# A minibinder against a DUF2634 domain-containing protein

The binder covers a surface of a DUF2634 domain-containing protein made mostly of loops, with some strand and helix. Exposed hydrophobic side chains lie there among acidic ones.

Target sequence: MTDFGNDIMIANGEIVWNGDEIVMVEGERNVIQQAYLRCQADLGESLIFPEYGSTLRGYQGKSFTSESKIAAESEATQRLLMVGDGWIEEVLRCDVSLIEVNEKKKMLVQAKVKIRGVETPQDMDWSF

Starting binder, 64 residues in three helices: SEDEKIAQALVAGLELAKGSNPHTRRQLVRILVLPMRELTKGMTPERKKRIFRKAIKRVEEILQ

Backbone model:
């Protein structure tokens, strides 16, 4: 049995509450959440763990060329493989693009991953 | 306590947001959760919730 731990559930950038109870997430949903959190966090943002995160937000302020797209997808792939202790065995597909939502530019990450002990590859689709 | 010290470490970065609007503080609280996973790795869900409640209480005190 694969143990993906348990962590506080985050939805729409906020802590999820059920009344006064903090909602926890576990299983492959926690793998997906940890992947999101690692990709959207900036390196150096955490004073305690400055190496946690990615440089993906940095691509928002650049010309998003074919070279930048390839570099962003390579970094996203590397960060996904760092989730947990080998929780993501393989990144089958990773597409990073710059999209516009409500006149704001956001990074869109669409990936398909093989999670350890889960037969069906799992899709990820988030923006930040 | 040890839980209190961990909670205090988690909120250390939020003092930079002192005086920020509530929306910005929500973003930083989310960012606070990122290091919580590393600091509380291997702990029970109940201890993680206890530590996070202490951290949230400190955030509320800072925002007063």
């Amino acid at each position: 049995m694969t143990d993906f731990g348990n962590d506080i559930m985050i939805a729409n950038g906020e802590i999820v509450w059920n009344g006064d109870e903090i909602v926890m997430v576990e299983g492959e949903r926690n793998v997906i959440q940890q992947a999101y959190l690692r990709c959207q966090a900036d390196l150096g943002e955490s004073l305690i763990f400055p190496e946690y995160g990615s440089t993906l937000r940095g691509y928002q302020g650049k010309s998003f060329t074919s070279e930048s797209k390839i570099a962003a997808e390579s970094e996203a792939t590397q960060r996904l493989l760092m989730v947990g202790d080998g929780w993501i065995e393989e990144v089958l597909r990773c597409d990073v693009s710059l999209i516009e939502v409500n006149e704001k530019k956001k990074m869109l990450v669409q990936a398909k991953v093989k999670i350890r002990g889960v037969e069906t590859p799992q899709d990820m689709d988030w923006s930040f | 306590s040890e839980d209190e010290k961990i909670a205090q470490a988690l909120v250390a970065g939020l003092e930079l947001a002192k005086g920020s609007n509530p929306h910005t503080r929500r973003q930083l609280v989310r960012i606070l959760v990122l290091p919580m996973r590393e600091l509380t790795k291997g702990m029970t869900p109940e201890r993680k919730k206890r530590i996070f409640r202490k951290a949230i209480k400190r955030v509320e005190e800072i925002l007063q």

At the start, binder helix 2 reaches from target Glu14 and Ile10 to Phe49, while helix 3 lies against target Asn6, Ile8, Glu21, Ile22 and Met24. All structures and binding outcomes here come from computational prediction, not measurement. Each step makes one change to the running best and is compared with it.

## Helices 1 and 2 and the surface they face

Step 1 puts methionine in place of Ala12 in binder helix 1, and the calculation is indifferent. Neither residue keeps a contact with the target, so the longer side chain seems to have nothing to reach. The starting design remains the running best.

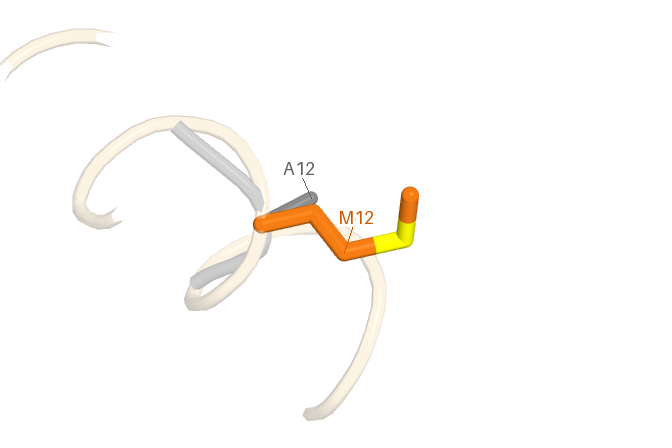
Methionine (orange) in place of Ala12 (gray), with the old binder laid onto the new pose and no target residue, blue in other close-ups, near enough to draw. Here and below, any dashes link polar atoms that lie close in one sampled model; the text counts only contacts that most of the models share.

Histidine in place of Leu10, also in helix 1, comes out level in step 2. Like leucine, the more polar ring only grazes target Ile48, which suggests that the interface depends little on this position. Leucine stays.

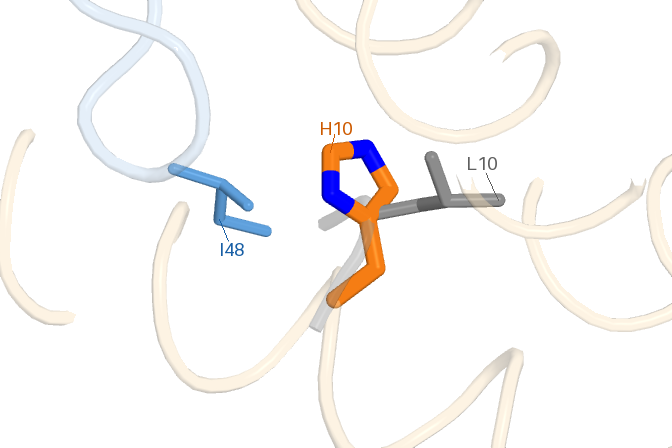
Histidine in place of Leu10, with target Ile48.

Step 3 tries isoleucine in place of Leu10, and the calculation has no preference. The faint contact with target Ile48 disappears. Elsewhere, binder Val33 gains packing against target Leu37 and binder Arg37 loses its salt bridge to target Asp7, among other shifts that may offset one another. The change is not kept.

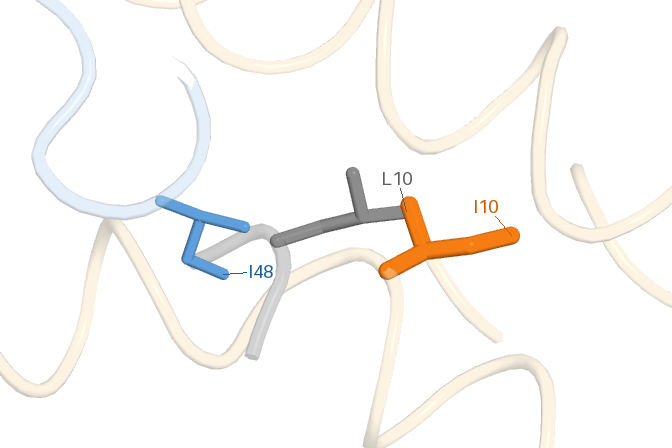
Isoleucine in place of Leu10, with target Ile48.

In step 4, methionine in place of Arg30 in helix 2 is neither favored nor disfavored. The arginine sits near another positive charge, target Arg57, whereas methionine is uncharged and rests against target Leu37 and Gln40. Trading repulsion for packing looks helpful, and the contacts do not explain why it brings no advantage. Arginine stays.

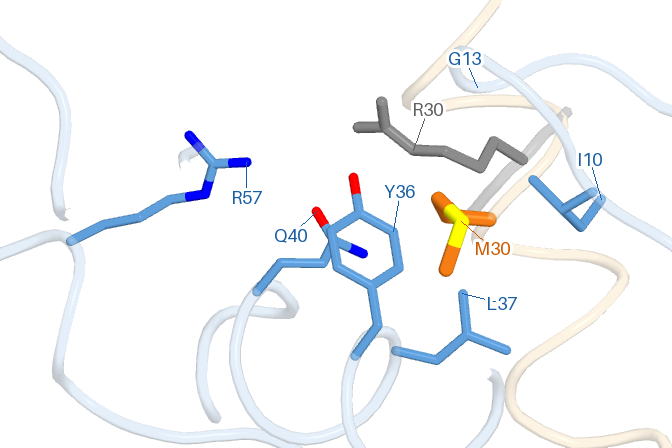
Methionine in place of Arg30, with target residues including Leu37, Gln40 and Arg57.

Valine in place of Leu39, further along helix 2, makes no real difference in step 5. Leucine touches target Phe49, and the shorter valine does not. Binder Pro35 and Glu38 also cover that ring, which may make the contact dispensable. The running best is unchanged.

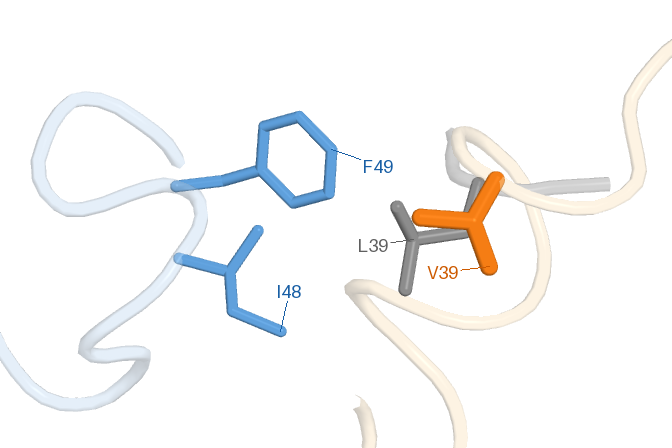
Valine in place of Leu39, with target Ile48 and Phe49.

Step 6 returns to helix 1 with methionine in place of Ala9, and the result is neutral. Both residues only brush target Ile48, so the extra length produces no substantial packing. Alanine stays.

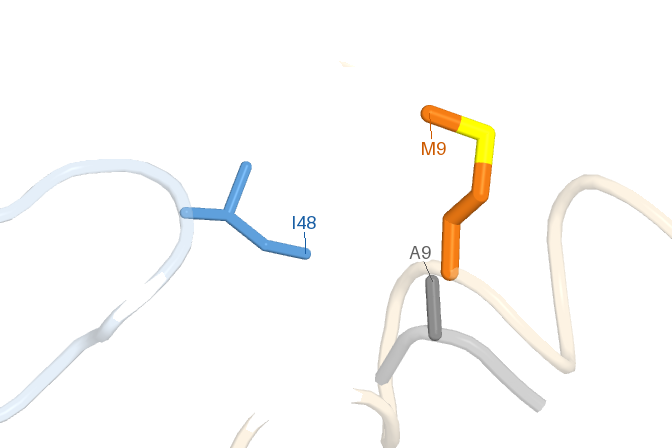
Methionine in place of Ala9, with target Ile48.

## Helix 3 on the target strands, and the loop after helix 1

Tryptophan in place of Lys49, in step 7, is disfavored by the calculation. This helix 3 lysine forms a salt bridge with target Glu21 and lays its hydrocarbon stem along target Ile22 and Met24. A bulky, uncharged ring cannot form that bridge and may fit poorly, but the variant has no reliably predicted placement, so its contacts are unknown. Lysine stays.

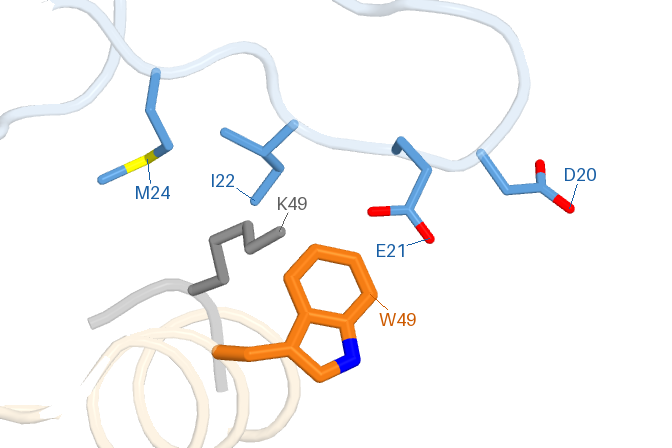
Tryptophan in place of Lys49, laid onto the earlier design's pose, with target Asp20, Glu21, Ile22 and Met24.

Step 8 puts lysine in place of Asn21, in the loop after helix 1, and the calculation favors it. Neither residue holds a steady contact with the target, although binder Arg26 now packs against target Gly13. Added positive charge may suit this acidic surface, but the contacts give no direct explanation. The Lys21 variant becomes the running best.

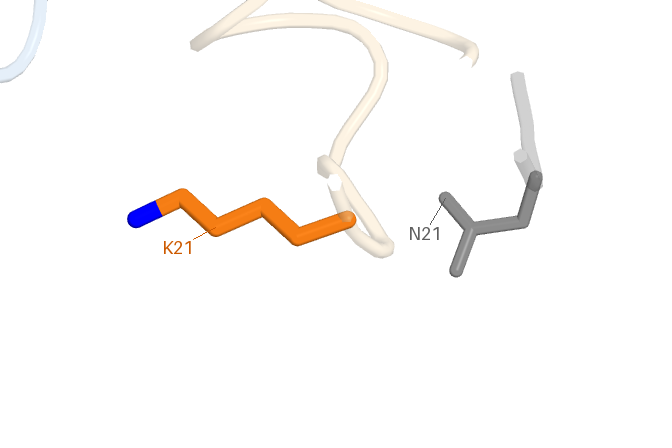
Lysine in place of Asn21, with the old binder laid onto the new pose and no target residue near enough to draw.

In step 9, leucine in place of Lys48 in helix 3 is disfavored. Leucine preserves the packing against target Asn6 and Met24 but loses the hydrogen bond to the Asn6 backbone, which a hydrocarbon side chain cannot donate. That loss is a plausible cause, though contacts also shift elsewhere, including lost packing between binder Met36 and target Ile8. Lys48 is retained.

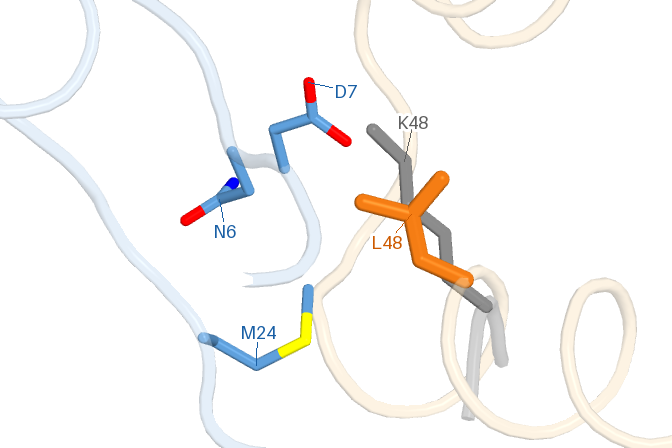
Leucine in place of Lys48, with target Asn6, Asp7 and Met24.

Serine in place of Lys49 is strongly disfavored by the calculation in step 10. The predicted arrangement is too uncertain to yield contacts. Serine is uncharged and probably too short to replace either the pairing with target Glu21 or the cover over target Ile22 and Met24. The change is dropped.

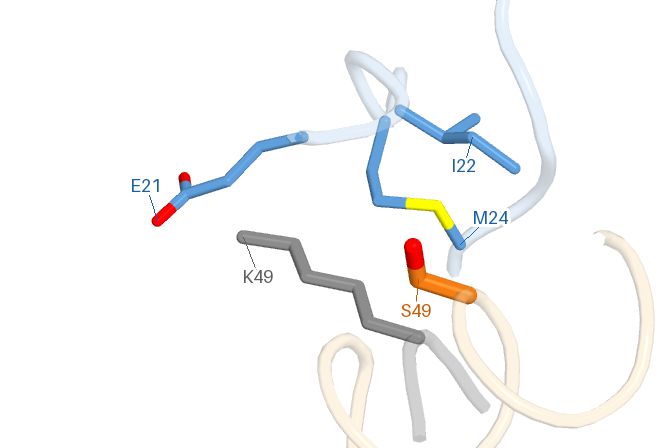
Serine in place of Lys49, with target Glu21, Ile22 and Met24.

Step 11, leucine in place of Phe52 in helix 3, comes out about even. Phenylalanine sits in a hydrophobic patch formed by target Ile8, Ile15, Trp17 and Ile22. Leucine loses Trp17 but still meets the isoleucines, suggesting that a sizeable nonpolar side chain suffices without being aromatic. The running best keeps phenylalanine.

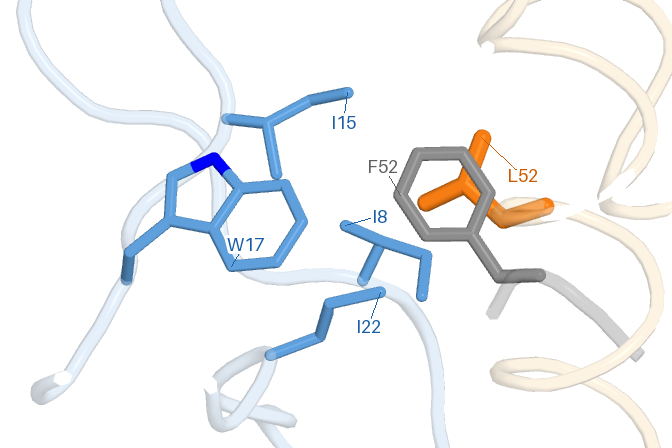
Leucine in place of Phe52, with target Ile8, Ile15, Trp17 and Ile22.

With arginine in place of Lys49, step 12 is disfavored. Arginine keeps the salt bridge to target Glu21 and the packing against target Ile22 and Met24, and even adds a hydrogen bond to the Ile22 backbone. These local contacts do not explain the result, although binder Arg25 loses its salt bridge to target Glu14 elsewhere. Positive charge alone seems insufficient at this position, and lysine stays.

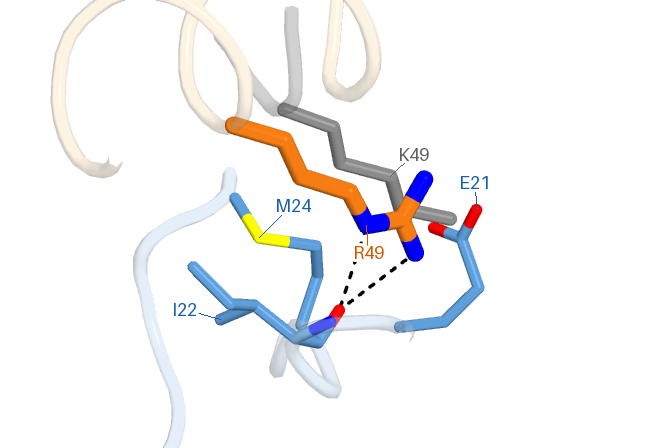
Arginine in place of Lys49, with target Glu21, Ile22 and Met24.

Lysine in place of Ile56, further along helix 3, is favored by the calculation in step 13. Isoleucine touches only target Trp17, while lysine keeps that contact and also reaches target Asp20. Its stem can lie against the aromatic ring with its positive tip near the acidic residue, a likely reason for the gain. Lys56 joins Lys21 in the running best.

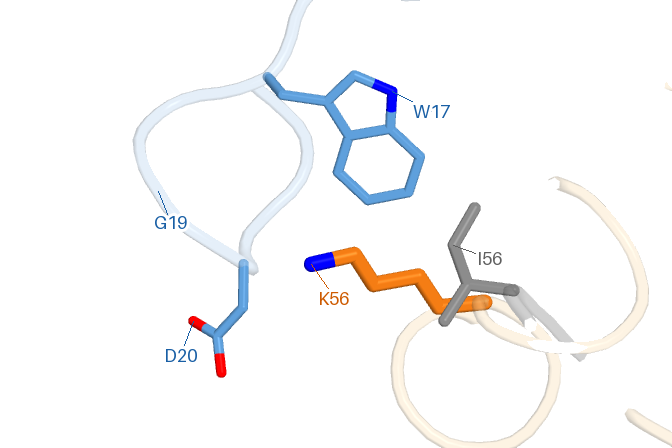
Lysine in place of Ile56, with target Trp17, Gly19 and Asp20.

## Helix 1 and the middle of helix 2

Step 14 puts aspartate in place of Ala17 in helix 1, and the calculation strongly disfavors it. Alanine has no lasting target contact, and the variant cannot be placed on the target with confidence, so contacts offer no explanation. Aspartate is charged and a poor helix former, and it may disturb the binder's own fold. Alanine is retained.

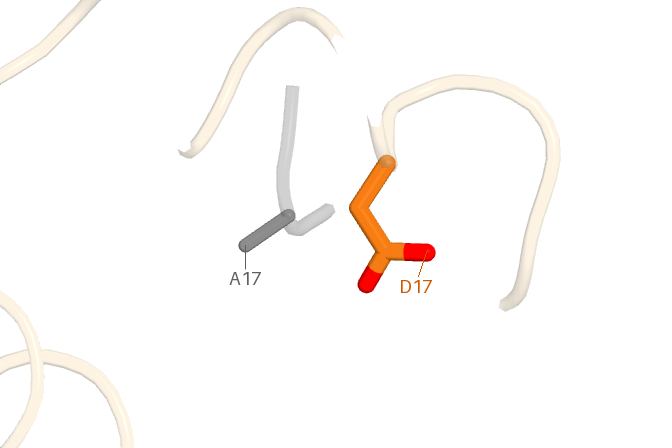
Aspartate in place of Ala17, laid onto the earlier design's pose, with no target residue near enough to draw.

In step 15, isoleucine in place of Pro35 in helix 2 is strongly favored. Proline touches target Phe49, whereas isoleucine covers both Phe49 and its hydrophobic neighbor Ile48. Replacing proline also restores a backbone amide hydrogen, which may let the helix settle more regularly.

Further contacts form along the same target loop. Binder Ser20 rests against target Leu47, and binder Lys21 and His23 hydrogen-bond to the backbones of target Gly44 and Glu45, respectively. Packing is lost between binder Ile31 and target Glu45, and between binder Phe52 and target Ile15, but the broader hold on the loop appears to outweigh this. Ile35 is carried forward.

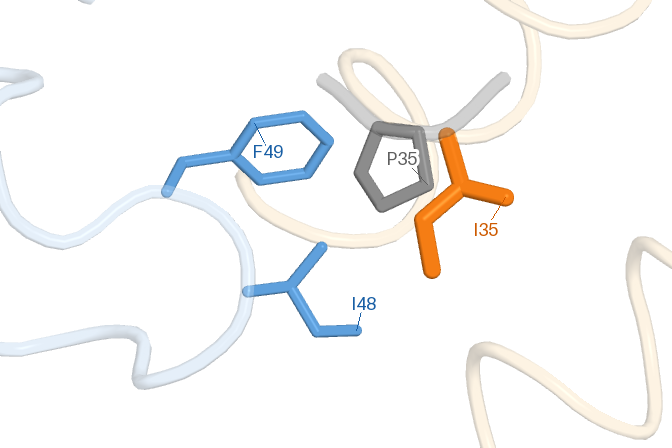
Isoleucine in place of Pro35, with target Ile48 and Phe49.

Isoleucine in place of Arg30 is strongly disfavored by the calculation in step 16. In this running best, the arginine lies against target Leu37 and Ala41 and forms a salt bridge with target Glu45. Isoleucine keeps the packing and adds target Gln40, but the bridge is gone. Binder Ser20, Lys21 and His23 also lose their new loop contacts, with His23 turning to target Asp42 and Arg57.

Methionine at this position is neutral in step 4, where there is no Glu45 bridge to lose. The value of arginine may therefore depend on its surroundings, though the branched shape of isoleucine could also contribute. Arg30 stays.

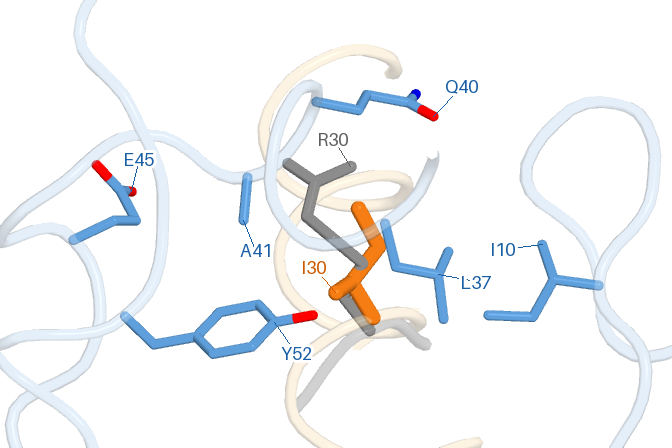
Isoleucine in place of Arg30, with target residues including Leu37, Gln40, Ala41 and Glu45.

## The edges at target Asn6 and Glu14

Step 17 tries serine in place of Thr44, in the loop before helix 3, and the calculation treats the two alike. Both small hydroxyl-bearing residues only skim target Asn6, so threonine's extra methyl group appears unimportant. Threonine stays.

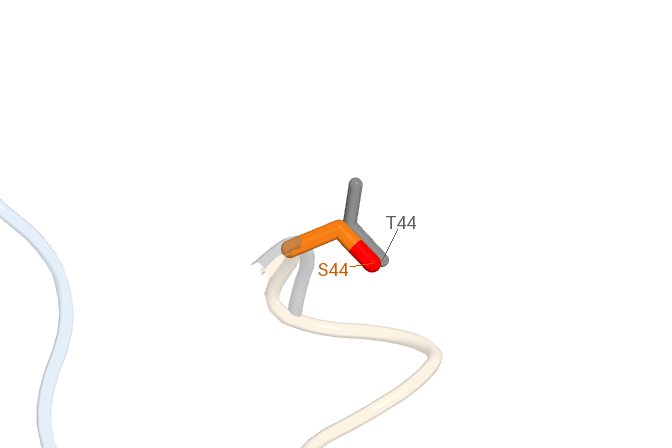
Serine in place of Thr44, with no target residue near enough to draw.

Serine in place of Arg25, early in helix 2, is neutral in step 18. Arginine lies against target Glu14 and forms a salt bridge with it, while serine makes no persistent contact. The bridge may be worth little, as is common for charge pairs exposed to water, or new packing between binder Val29 and target Ile10 may compensate. The change is not carried forward.

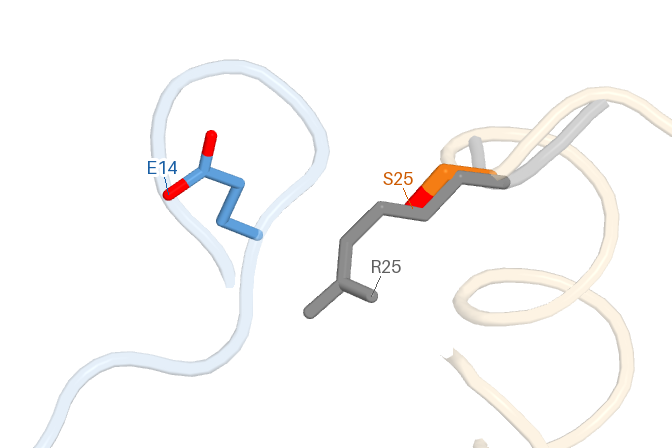
Serine in place of Arg25, with target Glu14.

## The whole interface

The best design overall has lysine in place of Asn21, isoleucine in place of Pro35 and lysine in place of Ile56. The calculation strongly favors it over the start and predicts its interface with confidence.

Final binder: SEDEKIAQALVAGLELAKGSKPHTRRQLVRILVLIMRELTKGMTPERKKRIFRKAKKRVEEILQ

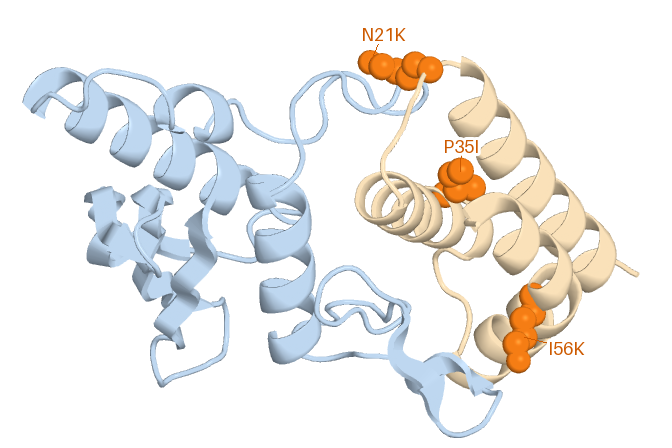
The final complex, with the target pale blue, the binder pale orange and the side chains that differ from the start as orange spheres.

The predictions favor a binder that covers the target's hydrophobic patches and brings long, positive side chains to the acidic residues beside them. On helix 2, that means isoleucine at position 35 against target Ile48 and Phe49, and arginine at position 30 where it can reach target Glu45. Lysine is preferred to asparagine at loop position 21, which meets the backbone of target Gly44 in the final model. Binder Leu34 against target Phe49 and Tyr52, and binder Arg37 paired with target Asp7, also contribute contacts, though no step tests them.

On helix 3, the predictions favor lysine at position 48 to hydrogen-bond to target Asn6, at 49 to lie along target Glu21, Ile22 and Met24, and at 56 to span target Trp17 and Asp20. Position 52 accepts either phenylalanine or leucine over the target's isoleucines.

They argue against tryptophan, serine or even arginine at binder position 49, leucine at 48, isoleucine at 30, proline at 35 and aspartate at 17. The changes tried at binder positions 9, 10, 12, 25, 39 and 44 make little predicted difference.